Antibody variants against a GIY-YIG catalytic domain-containing protein

Our target is a GIY-YIG catalytic domain-containing protein from Bacillota: MDRKKELKEQYKQMKSEMGIFAVRTKDGTKYFLETTQNLKGKINSTRFQLQHGSHPNKAMQNEWNQRGENNFVIEILEKLEYDKDDETKTDYSEELSIMKMLWEEKLNKN

Our starting binder is an antibody Fv: VH: QVQLVQSGAEVKKPGASVKVSCKAFGYTFTNFIIHWVRQAPGQGLEWVGWIYARNGDTNYAQKFQGRVTMTRDTSISTAYMELSRLRSDDTAVYYCARLPFLNSPNAIWGQGTMVTVSS VL: DIQMTQSPSSVSASVGDRVTIACRASESISNYLNWYQQRPGKAPQLLIYAASNLASGVPSRFSGSGSGTDFTLTINSLQPEDFATYYCQQNLGTTYTFGGGTKLEIK

Structure prediction before any mutation:
């Protein structure tokens, strides 16, 4: 039995998935992009805030209120993998901001 | 150790093309932008463009539109810059670099590749 | 593209002097301004990022200031190793441009 392997698997299970997600209308006419180092948590909190009228992005909140929740999709666009060469790295803000800029450019061209 | 290692010096005739490689070590290549910057002898730094290693998207300085092509091979963590229809004023050291993105403190420069264009 | 104008193009100074180098952008770049030091035959090295933040390992005699269009690099108490060429560089948006450089020579 490999104790070191067991500990690595427990650590990997504790890592949150990170990346970029969209809050968008089903007809695709409006979208809002967010990046996070915790996709599950941020998507859950975003949905909760929108449902309760408390999301800090007023434009997003206004569209949600006007169109209704049933006309929105919250979806992961892309995941960012953890750095395999440095398992102690905890700050991915640069990588996520690059990813966001490129997604914004891609979607604005449509 | 994070570093960028470039291919060796090139000597070319006017009208030819050159392709310079830049291999990344010690970080996740696909997460970042690689910039290309050149410096003619005795002159300043001139930005050529960038490539996003994840998807291959590029952005070129207007001066180089139509003559430069940047590519990458994610399987070997290597970026490439190809410059076509060379002329004598393309003689320069060509650097690849990670440069600061927004307020990020990170910069990493390759050692440079001398490209000499002479008749 | 955003034009970056550096001045002076060269400066002669003595060890211990205070040297100031200016950089001006053709339009507002907020604080998206970096400074590099380049010794002869070497690749540039980052000194200052985000207009005023010292890069890792850079001595405290270097400082940056400015926002918008006008930026300054200051070297207090010049040392022999500081004789090099200095470049400013903007990183606003998706295009990057460098200033023309300032060569710092020993008097």
């Amino acid at each position: 039995m490999d104790r070191k392997k067991e500990l690595k698997e427990q650590y990997k299970q504790m890592k949150s998935e990170m990346g970029i997600f969209a809050v968008r209308t089903k007809d695709g006419t409006k979208y809002f992009l967010e990046t996070t180092q915790n996709l599950k948590g941020k998507i859950n909190s975003t949905r909760f805030q929108l449902q309760h009228g408390s999301h800090p992005n007023k434009a997003m909140q206004n569209e949600w209120n006007q169109r209704g929740e049933n006309n929105f999709v919250i979806e992961i666009l892309e995941k960012l993998e953890y750095d395999k060469d440095d398992e102690t790295k905890t700050d991915y803000s640069e990588e996520l901001s690059i990813m966001k800029m490129l997604w914004e450019e891609k979607l604005n061209k449509n | 150790q994070v570093q960028l290692v470039q291919s060796g010096a090139e000597v070319k005739k006017p009208g030819a093309s050159v392709k310079v490689s830049c291999k990344a070590f010690g970080y996740t290549f696909t997460n970042f932008i690689i910039h290309w910057v050149r410096q003619a002898p005795g002159q300043g730094l001139e930005w050529v463009g960038w490539i996003y290693a994840r998807n291959g998207d590029t952005n070129y300085a207007q001066k180089f539109q139509g003559r430069v092509t940047m590519t990458r091979d994610t399987s070997i963590s290597t970026a490439y810059m190809e410059l076509s229809r060379l002329r004598s004023d393309d003689t320069a050291v060509y650097y690849c670099a990670r440069l600061p993105f927004l307020n990020s403190p990170n910069a990493i420069w390759g050692q440079g590749t001398m490209v000499t264009v002479s008749s | 593209d955003i034009q970056m104008t550096q001045s002076p193009s060269s400066v002669s100074a003595s060890v211990g002097d205070r040297v100031t180098i200016a950089c001006r952008a053709s339009e507002s770049i907020s604080n998206y301004l970096n400074w590099y030091q380049q010794r002869p035959g070497k690749a540039p090295q980052l000194l200052i990022y985000a207009a005023s933040n010292l890069a890792s390992g850079v001595p405290s005699r270097f400082s940056g200031s400015g926002s918008g269009t006008d930026f300054t690099l200051t070297i207090n108490s010049l040392q022999p190793e500081d004789f090099a060429t200095y470049y400013c560089q903007q990183n606003l948006g998706t295009t990057y441009t460098f200033g023309g450089g300032t060569k710092l020579e020993i008097k």

Residues are numbered sequentially along each chain. Every structure and every effect on binding here comes from computation, and none has been measured in a laboratory.

The site is a target helix presenting hydrophobic Ile98, Met99, Met101 and Leu102, with acidic Glu78, Asp83, Glu94 and Glu95 nearby. Heavy-chain Ile33, Trp50, Tyr52 and Phe101 cover much of the hydrophobic face, joined by light-chain Thr94. Heavy-chain Arg54 pairs with target Glu78, while heavy-chain Arg98, Ser104 and Asn106 gather around target Glu94. Each round modifies the running best, initially this starting design.

1. Heavy-chain I33L is worth a look, because it improves predicted binding to the target. This CDR-H1 side chain rests against target Ile98 both before and after, and heavy-chain Trp50 now reaches target Met101. Leucine branches farther from the backbone than isoleucine, which may let the neighbouring hydrophobic groups fit together better. We carry I33L forward.

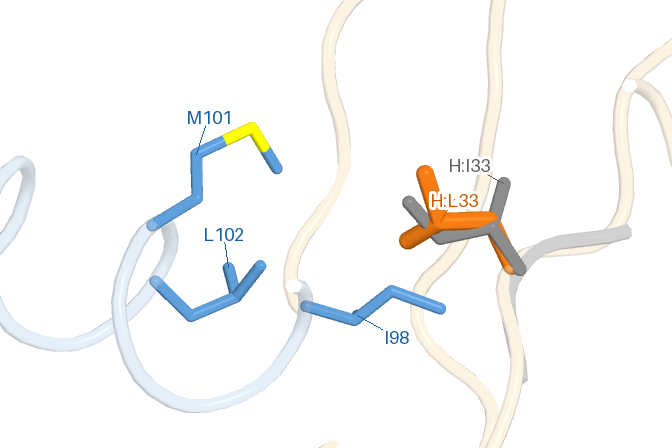
Heavy-chain I33L, with the old side chain in gray, the new one in orange, and target Ile98, Met101 and Leu102 in blue. Throughout, dashed lines are the polar contacts of just the one model drawn; a bond that most other predictions lack is treated as absent in the text.

2. With heavy-chain Y52H and F101H, the predicted affinity for the target falls. In CDR-H2, His52 keeps the tyrosine's contact with target Leu102 but loses Ile98. In CDR-H3, His101 still meets target Ser97, Ile98 and Met101, and adds a hydrogen bond to Ser97. Elsewhere, heavy-chain Arg54 loses target Glu78 and Met99, and heavy-chain Asp57 loses target Leu102. Smaller, more polar rings probably suit this face less well, though we cannot separate the two replacements.

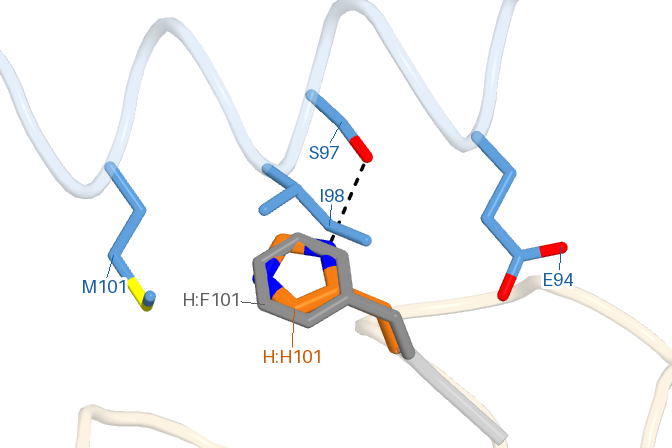
Heavy-chain F101H beside target Glu94, Ser97, Ile98 and Met101.

3. Modelled binding, given heavy-chain R54D and S104H, drops sharply. In the running best, Arg54 in CDR-H2 engages target Glu78, Met99 and the backbone of Lys79, while Ser104 in CDR-H3 hydrogen-bonds to target Glu94. The variant cannot be placed reliably, so we have no new contacts to read. Repulsion between the new aspartate and Glu78 is plausible, but either replacement could contribute.

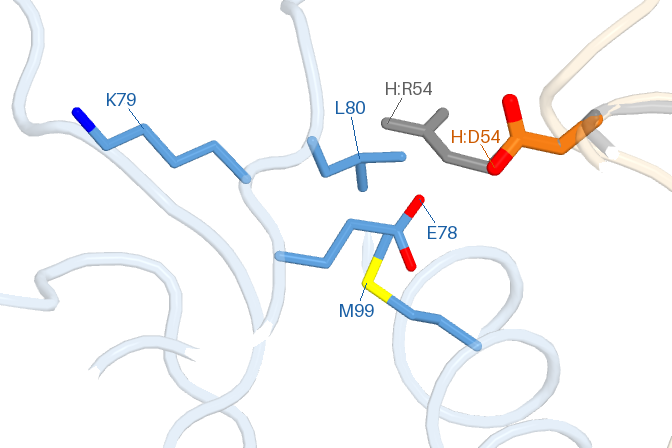
Heavy-chain R54D, laid onto the earlier design's pose, with target Glu78, Lys79, Leu80 and Met99.

4. Against the target, the heavy-chain S104D form is predicted to perform worse than the running best. Aspartate still lies against target Glu94, but the serine's hydrogen bond is gone and two negative charges now sit close together. That exchange of attraction for repulsion is the likely cost, and we keep serine.

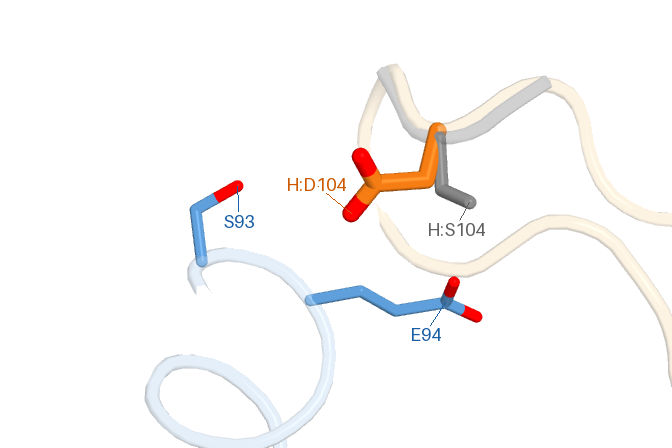
Heavy-chain S104D beside target Ser93 and Glu94.

5. Heavy-chain L102K deserves a look, because it improves computed binding. The original CDR-H3 leucine only grazes target Ser97, and the lysine has no lasting contact with the target, so direct contacts do not explain the gain. Perhaps lysine is more comfortable in solvent, or its charge complements this acidic region from a distance. L102K joins I33L in the running best.

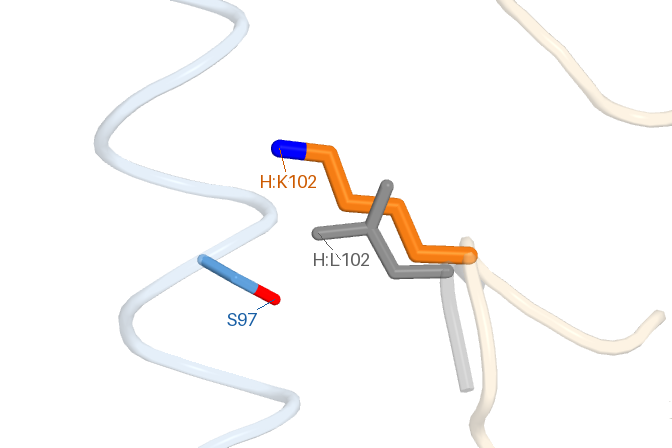
Heavy-chain L102K shown with target Ser97.

6. With heavy-chain S104R, the predicted affinity stays about where it was. Arginine gives up the hydrogen bond to target Glu94 but remains against that residue, and it now touches and hydrogen-bonds to target Ser93. The new interaction may roughly repay the lost one. The running best keeps its serine.

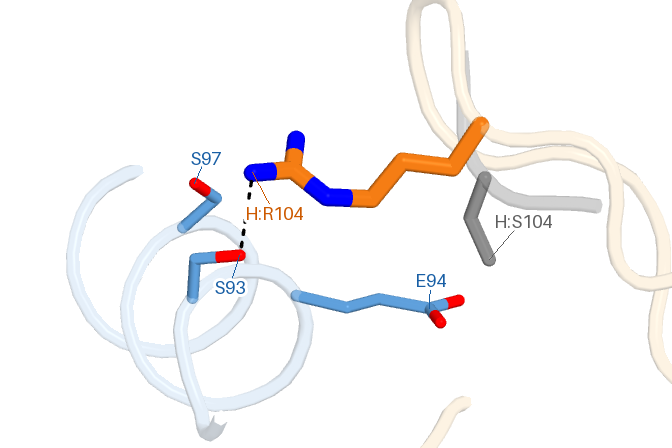
Heavy-chain S104R beside target Ser93, Glu94 and Ser97.

7. Predicted binding, given heavy-chain Y52I and F101K, drops steeply. The two original rings together cover target Ser97, Ile98, Met101 and Leu102, and without them no trustworthy arrangement of the complex emerges. Removing aromatic surface while bringing a charge to a hydrophobic patch is probably costly, although each replacement's share is unknown.

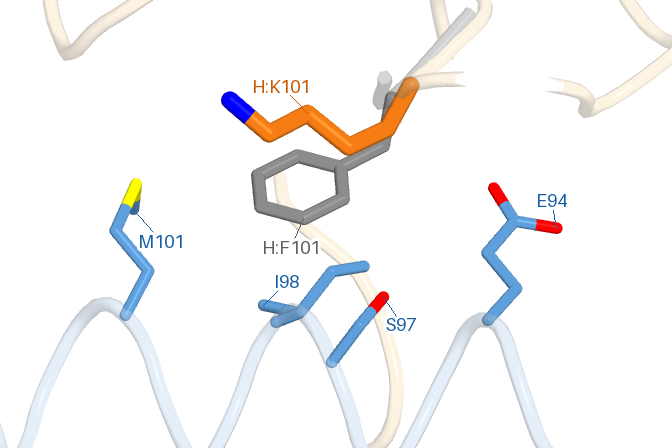
Heavy-chain F101K, laid onto the earlier design's pose, with target Glu94, Ser97, Ile98 and Met101.

8. The heavy-chain F101S form is expected to perform worse against the target than the running best. Phenylalanine spans target Ser97, Ile98 and Met101, whereas serine reaches only Ile98. Heavy-chain Trp50 also loses target Met101, and heavy-chain Asp57 loses target Leu102. Here position 101 changes alone, and the result suggests that its ring both covers the helix and supports the neighbouring contacts.

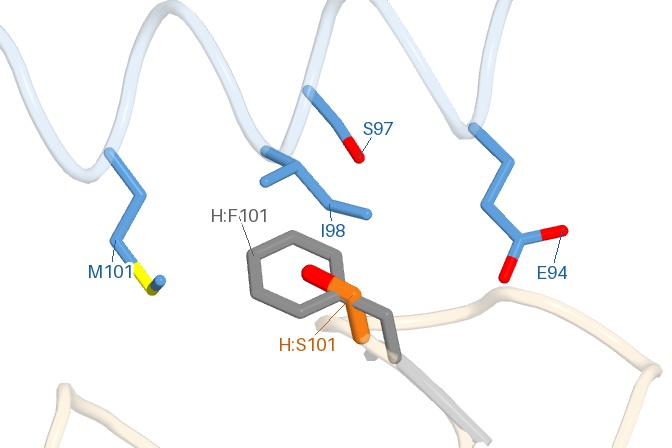
Heavy-chain F101S with target Glu94, Ser97, Ile98 and Met101.

9. Heavy-chain W50K is worth a look, because it impairs modelled binding. The CDR-H2 tryptophan lies against target Met101 and Leu102, while lysine finds no stable partner on the target. Light-chain Thr94 also comes away from target Met101. A flexible, charged side chain seems a poor substitute for a broad ring beside these hydrophobic residues.

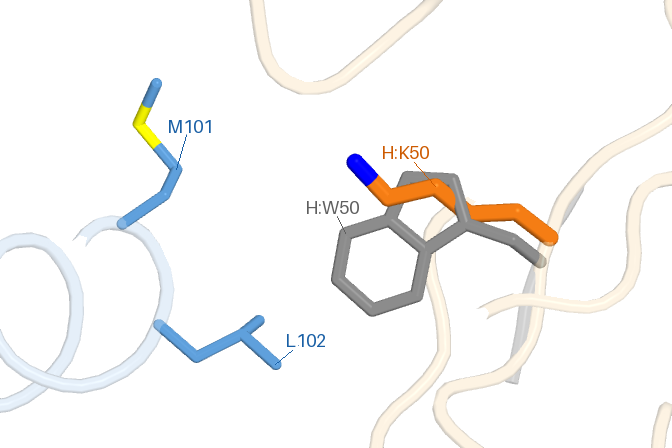
Heavy-chain W50K with target Met101 and Leu102.

10. With heavy-chain R54D and F101M, the computed affinity falls a long way. Asp54 keeps neither the arginine's salt bridge to target Glu78 nor its contact with Met99. The new methionine retains the phenylalanine's partners and adds target Glu94, but the binder shifts and heavy-chain Asp57 leaves target Leu102. The charge reversal is a natural suspect, as in round 3, though neither round isolates it.

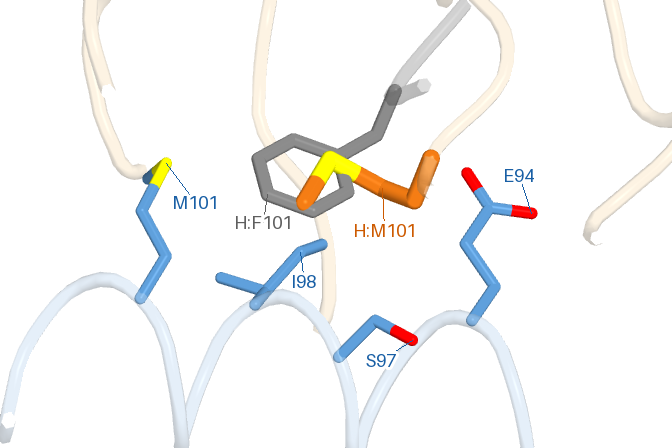
Heavy-chain F101M with target Glu94, Ser97, Ile98 and Met101.

11. Binding to the target, given heavy-chain Y52W, is predicted to drop. Tryptophan touches target Ile98 and Leu102 just as tyrosine does, so the losses appear elsewhere. Heavy-chain Trp50 and Asp57 part from target Met101 and Leu102 respectively, and heavy-chain Arg98 loses its salt bridge to target Glu94. The larger ring may fit only at its neighbours' expense.

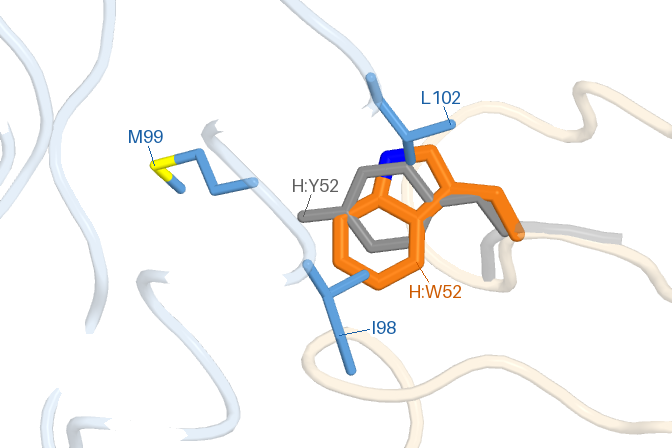
Heavy-chain Y52W beside target Ile98, Met99 and Leu102.

12. Against the target, the heavy-chain Y52N form performs far worse than the running best in the prediction. Asparagine keeps target Leu102 but loses Ile98, and heavy-chain Trp50 and Asp57 lose the same contacts as in round 11. Heavy-chain Thr28 now leans on target Asp83 and light-chain Thr94 hydrogen-bonds to target Glu105, without making up the difference. A small polar group apparently cannot supply the coverage that tyrosine gives.

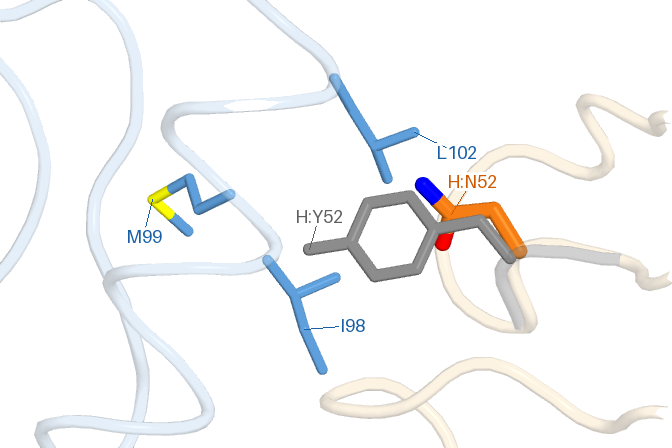
Heavy-chain Y52N beside target Ile98, Met99 and Leu102.

13. Heavy-chain G26D merits a look, because it leaves predicted binding essentially unchanged. Neither glycine nor aspartate at this CDR-H1 position makes a persistent contact with the target. An added negative charge seems tolerable here, presumably because it is not pressed against a target acid as it is in round 4. We keep glycine.

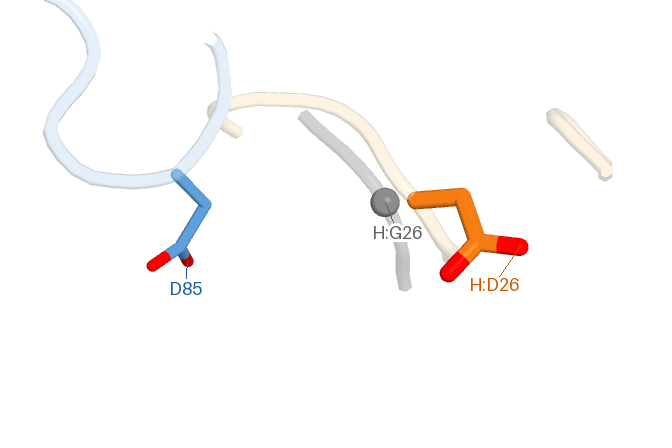
Heavy-chain G26D shown with target Asp85.

14. With heavy-chain T28K and N55S, the predicted affinity rises. In CDR-H1, threonine's hydrogen bond to target Asp83 gives way to a glancing contact from lysine. Position 55, in CDR-H2, has no settled target contact before or after. These contacts do not account for the gain. Attraction between lysine and Asp83 is possible, as is an effect of serine on its own loop, so neither gets sole credit. We carry both forward.

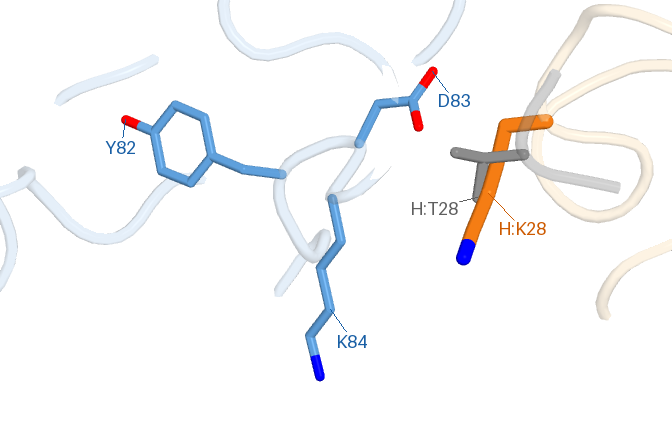
Heavy-chain T28K with target Tyr82, Asp83 and Lys84.

15. Computed binding, given heavy-chain Y52F and R98Y, drops sharply. Phe52 preserves the contacts with target Ile98 and Leu102, but Tyr98 in CDR-H3 offers nothing in place of the arginine's salt bridge to target Glu94. Heavy-chain Arg54 also loses target Met99 and the Lys79 backbone, and heavy-chain Asp57 loses target Leu102. The missing charge pair is a plausible cause, though removing the hydroxyl at position 52 may matter too.

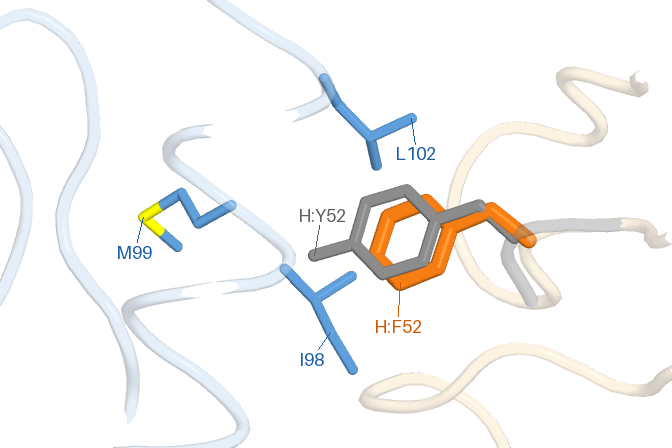
Heavy-chain Y52F beside target Ile98, Met99 and Leu102.

16. The heavy-chain F101V form is predicted to perform worse than the running best. Valine keeps target Ser97 and Ile98 but falls short of Met101. Heavy-chain Lys102 gains a contact with target Ser97 and a salt bridge to Glu104, while heavy-chain Arg54 lets go of target Glu78, Lys79 and Met99. Hydrophobic character alone appears insufficient without the reach of the ring.

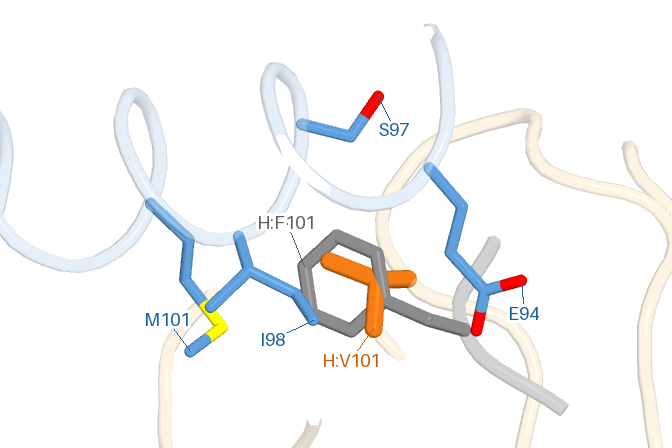
Heavy-chain F101V with target Glu94, Ser97, Ile98 and Met101.

17. Heavy-chain F101N is worth a look, because it weakens predicted binding. Asparagine hydrogen-bonds to target Ser97 and touches Ile98, but no longer reaches Met101. Heavy-chain Lys28 settles against target Asp83, while heavy-chain Arg54 and Asp57 lose target Met99 and Leu102 respectively. A hydrogen bond here seems not to repay the lost nonpolar surface.

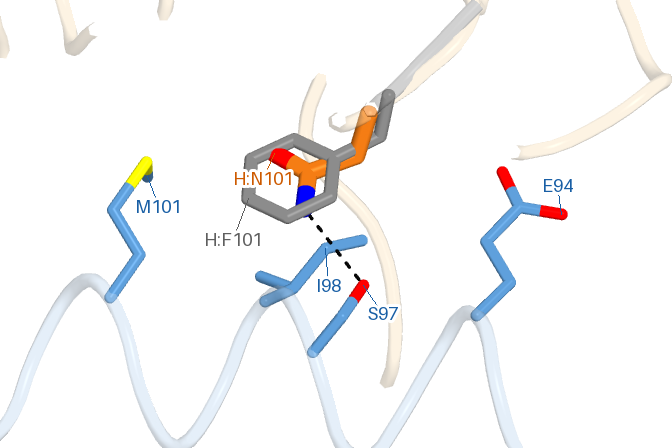
Heavy-chain F101N with target Glu94, Ser97, Ile98 and Met101.

18. With heavy-chain W50L and R54H, the modelled affinity falls steeply. Leucine loses the tryptophan's hold on target Met101 and Leu102. Histidine hydrogen-bonds to target Glu78, but lacks the arginine's salt bridge and its contacts with Lys79 and Met99. Heavy-chain Asp57 loses target Leu102, although heavy-chain Lys28 and light-chain Thr94 gain interactions with target Asp83 and Glu105 respectively. Both new side chains are shorter, and lost reach at either position could explain the result.

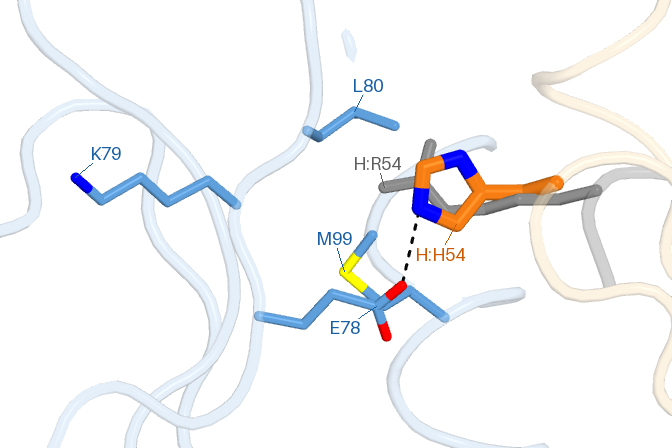
Heavy-chain R54H with target Glu78, Lys79, Leu80 and Met99.

The best design overall comes from round 14 and carries heavy-chain T28K, I33L, N55S and L102K. It is predicted to bind far better than the start, and its interface is modelled with confidence.

Its sequence is: VH: QVQLVQSGAEVKKPGASVKVSCKAFGYKFTNFLIHWVRQAPGQGLEWVGWIYARSGDTNYAQKFQGRVTMTRDTSISTAYMELSRLRSDDTAVYYCARLPFKNSPNAIWGQGTMVTVSS VL: DIQMTQSPSSVSASVGDRVTIACRASESISNYLNWYQQRPGKAPQLLIYAASNLASGVPSRFSGSGSGTDFTLTINSLQPEDFATYYCQQNLGTTYTFGGGTKLEIK

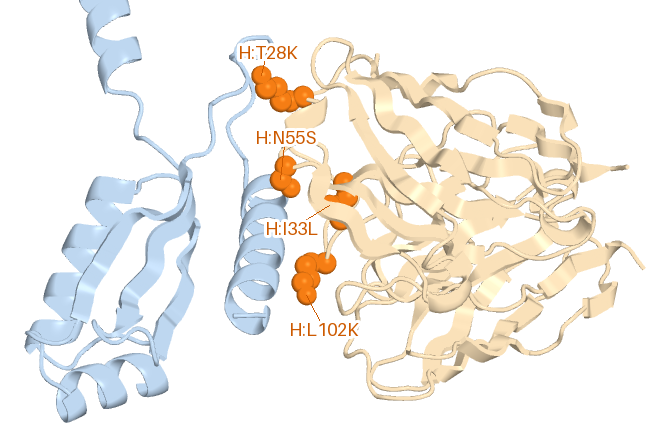
The whole final complex, with the target in pale blue, the binder in pale orange, and the side chains that differ from the start as orange spheres.

So what does this target want from a binder? The predictions favor an aromatic cover over target Ile98, Met101 and Leu102, made of heavy-chain Trp50, Tyr52 and Phe101, with leucine preferred to isoleucine at heavy-chain position 33. Fit appears to matter as much as hydrophobicity, since tryptophan at 52 and valine at 101 both fare worse. Heavy-chain Asp57 and light-chain Thr94 add contacts on the same face.

Around that face, the predictions favor positive charges and hydrogen-bond donors for the target's acids: heavy-chain Arg54 for Glu78, and heavy-chain Arg98, Ser104 and Asn106 for Glu94. The case for those arginines rests on their contacts and on paired replacements, and Asn106 is never varied. At the rim, heavy-chain Lys102 is favored, as is the combination of Lys28 and Ser55. The predictions argue against trading the central rings for small, polar or charged side chains, against giving up either salt-bridging arginine, and against setting a negative charge directly beside target Glu94 or, probably, Glu78.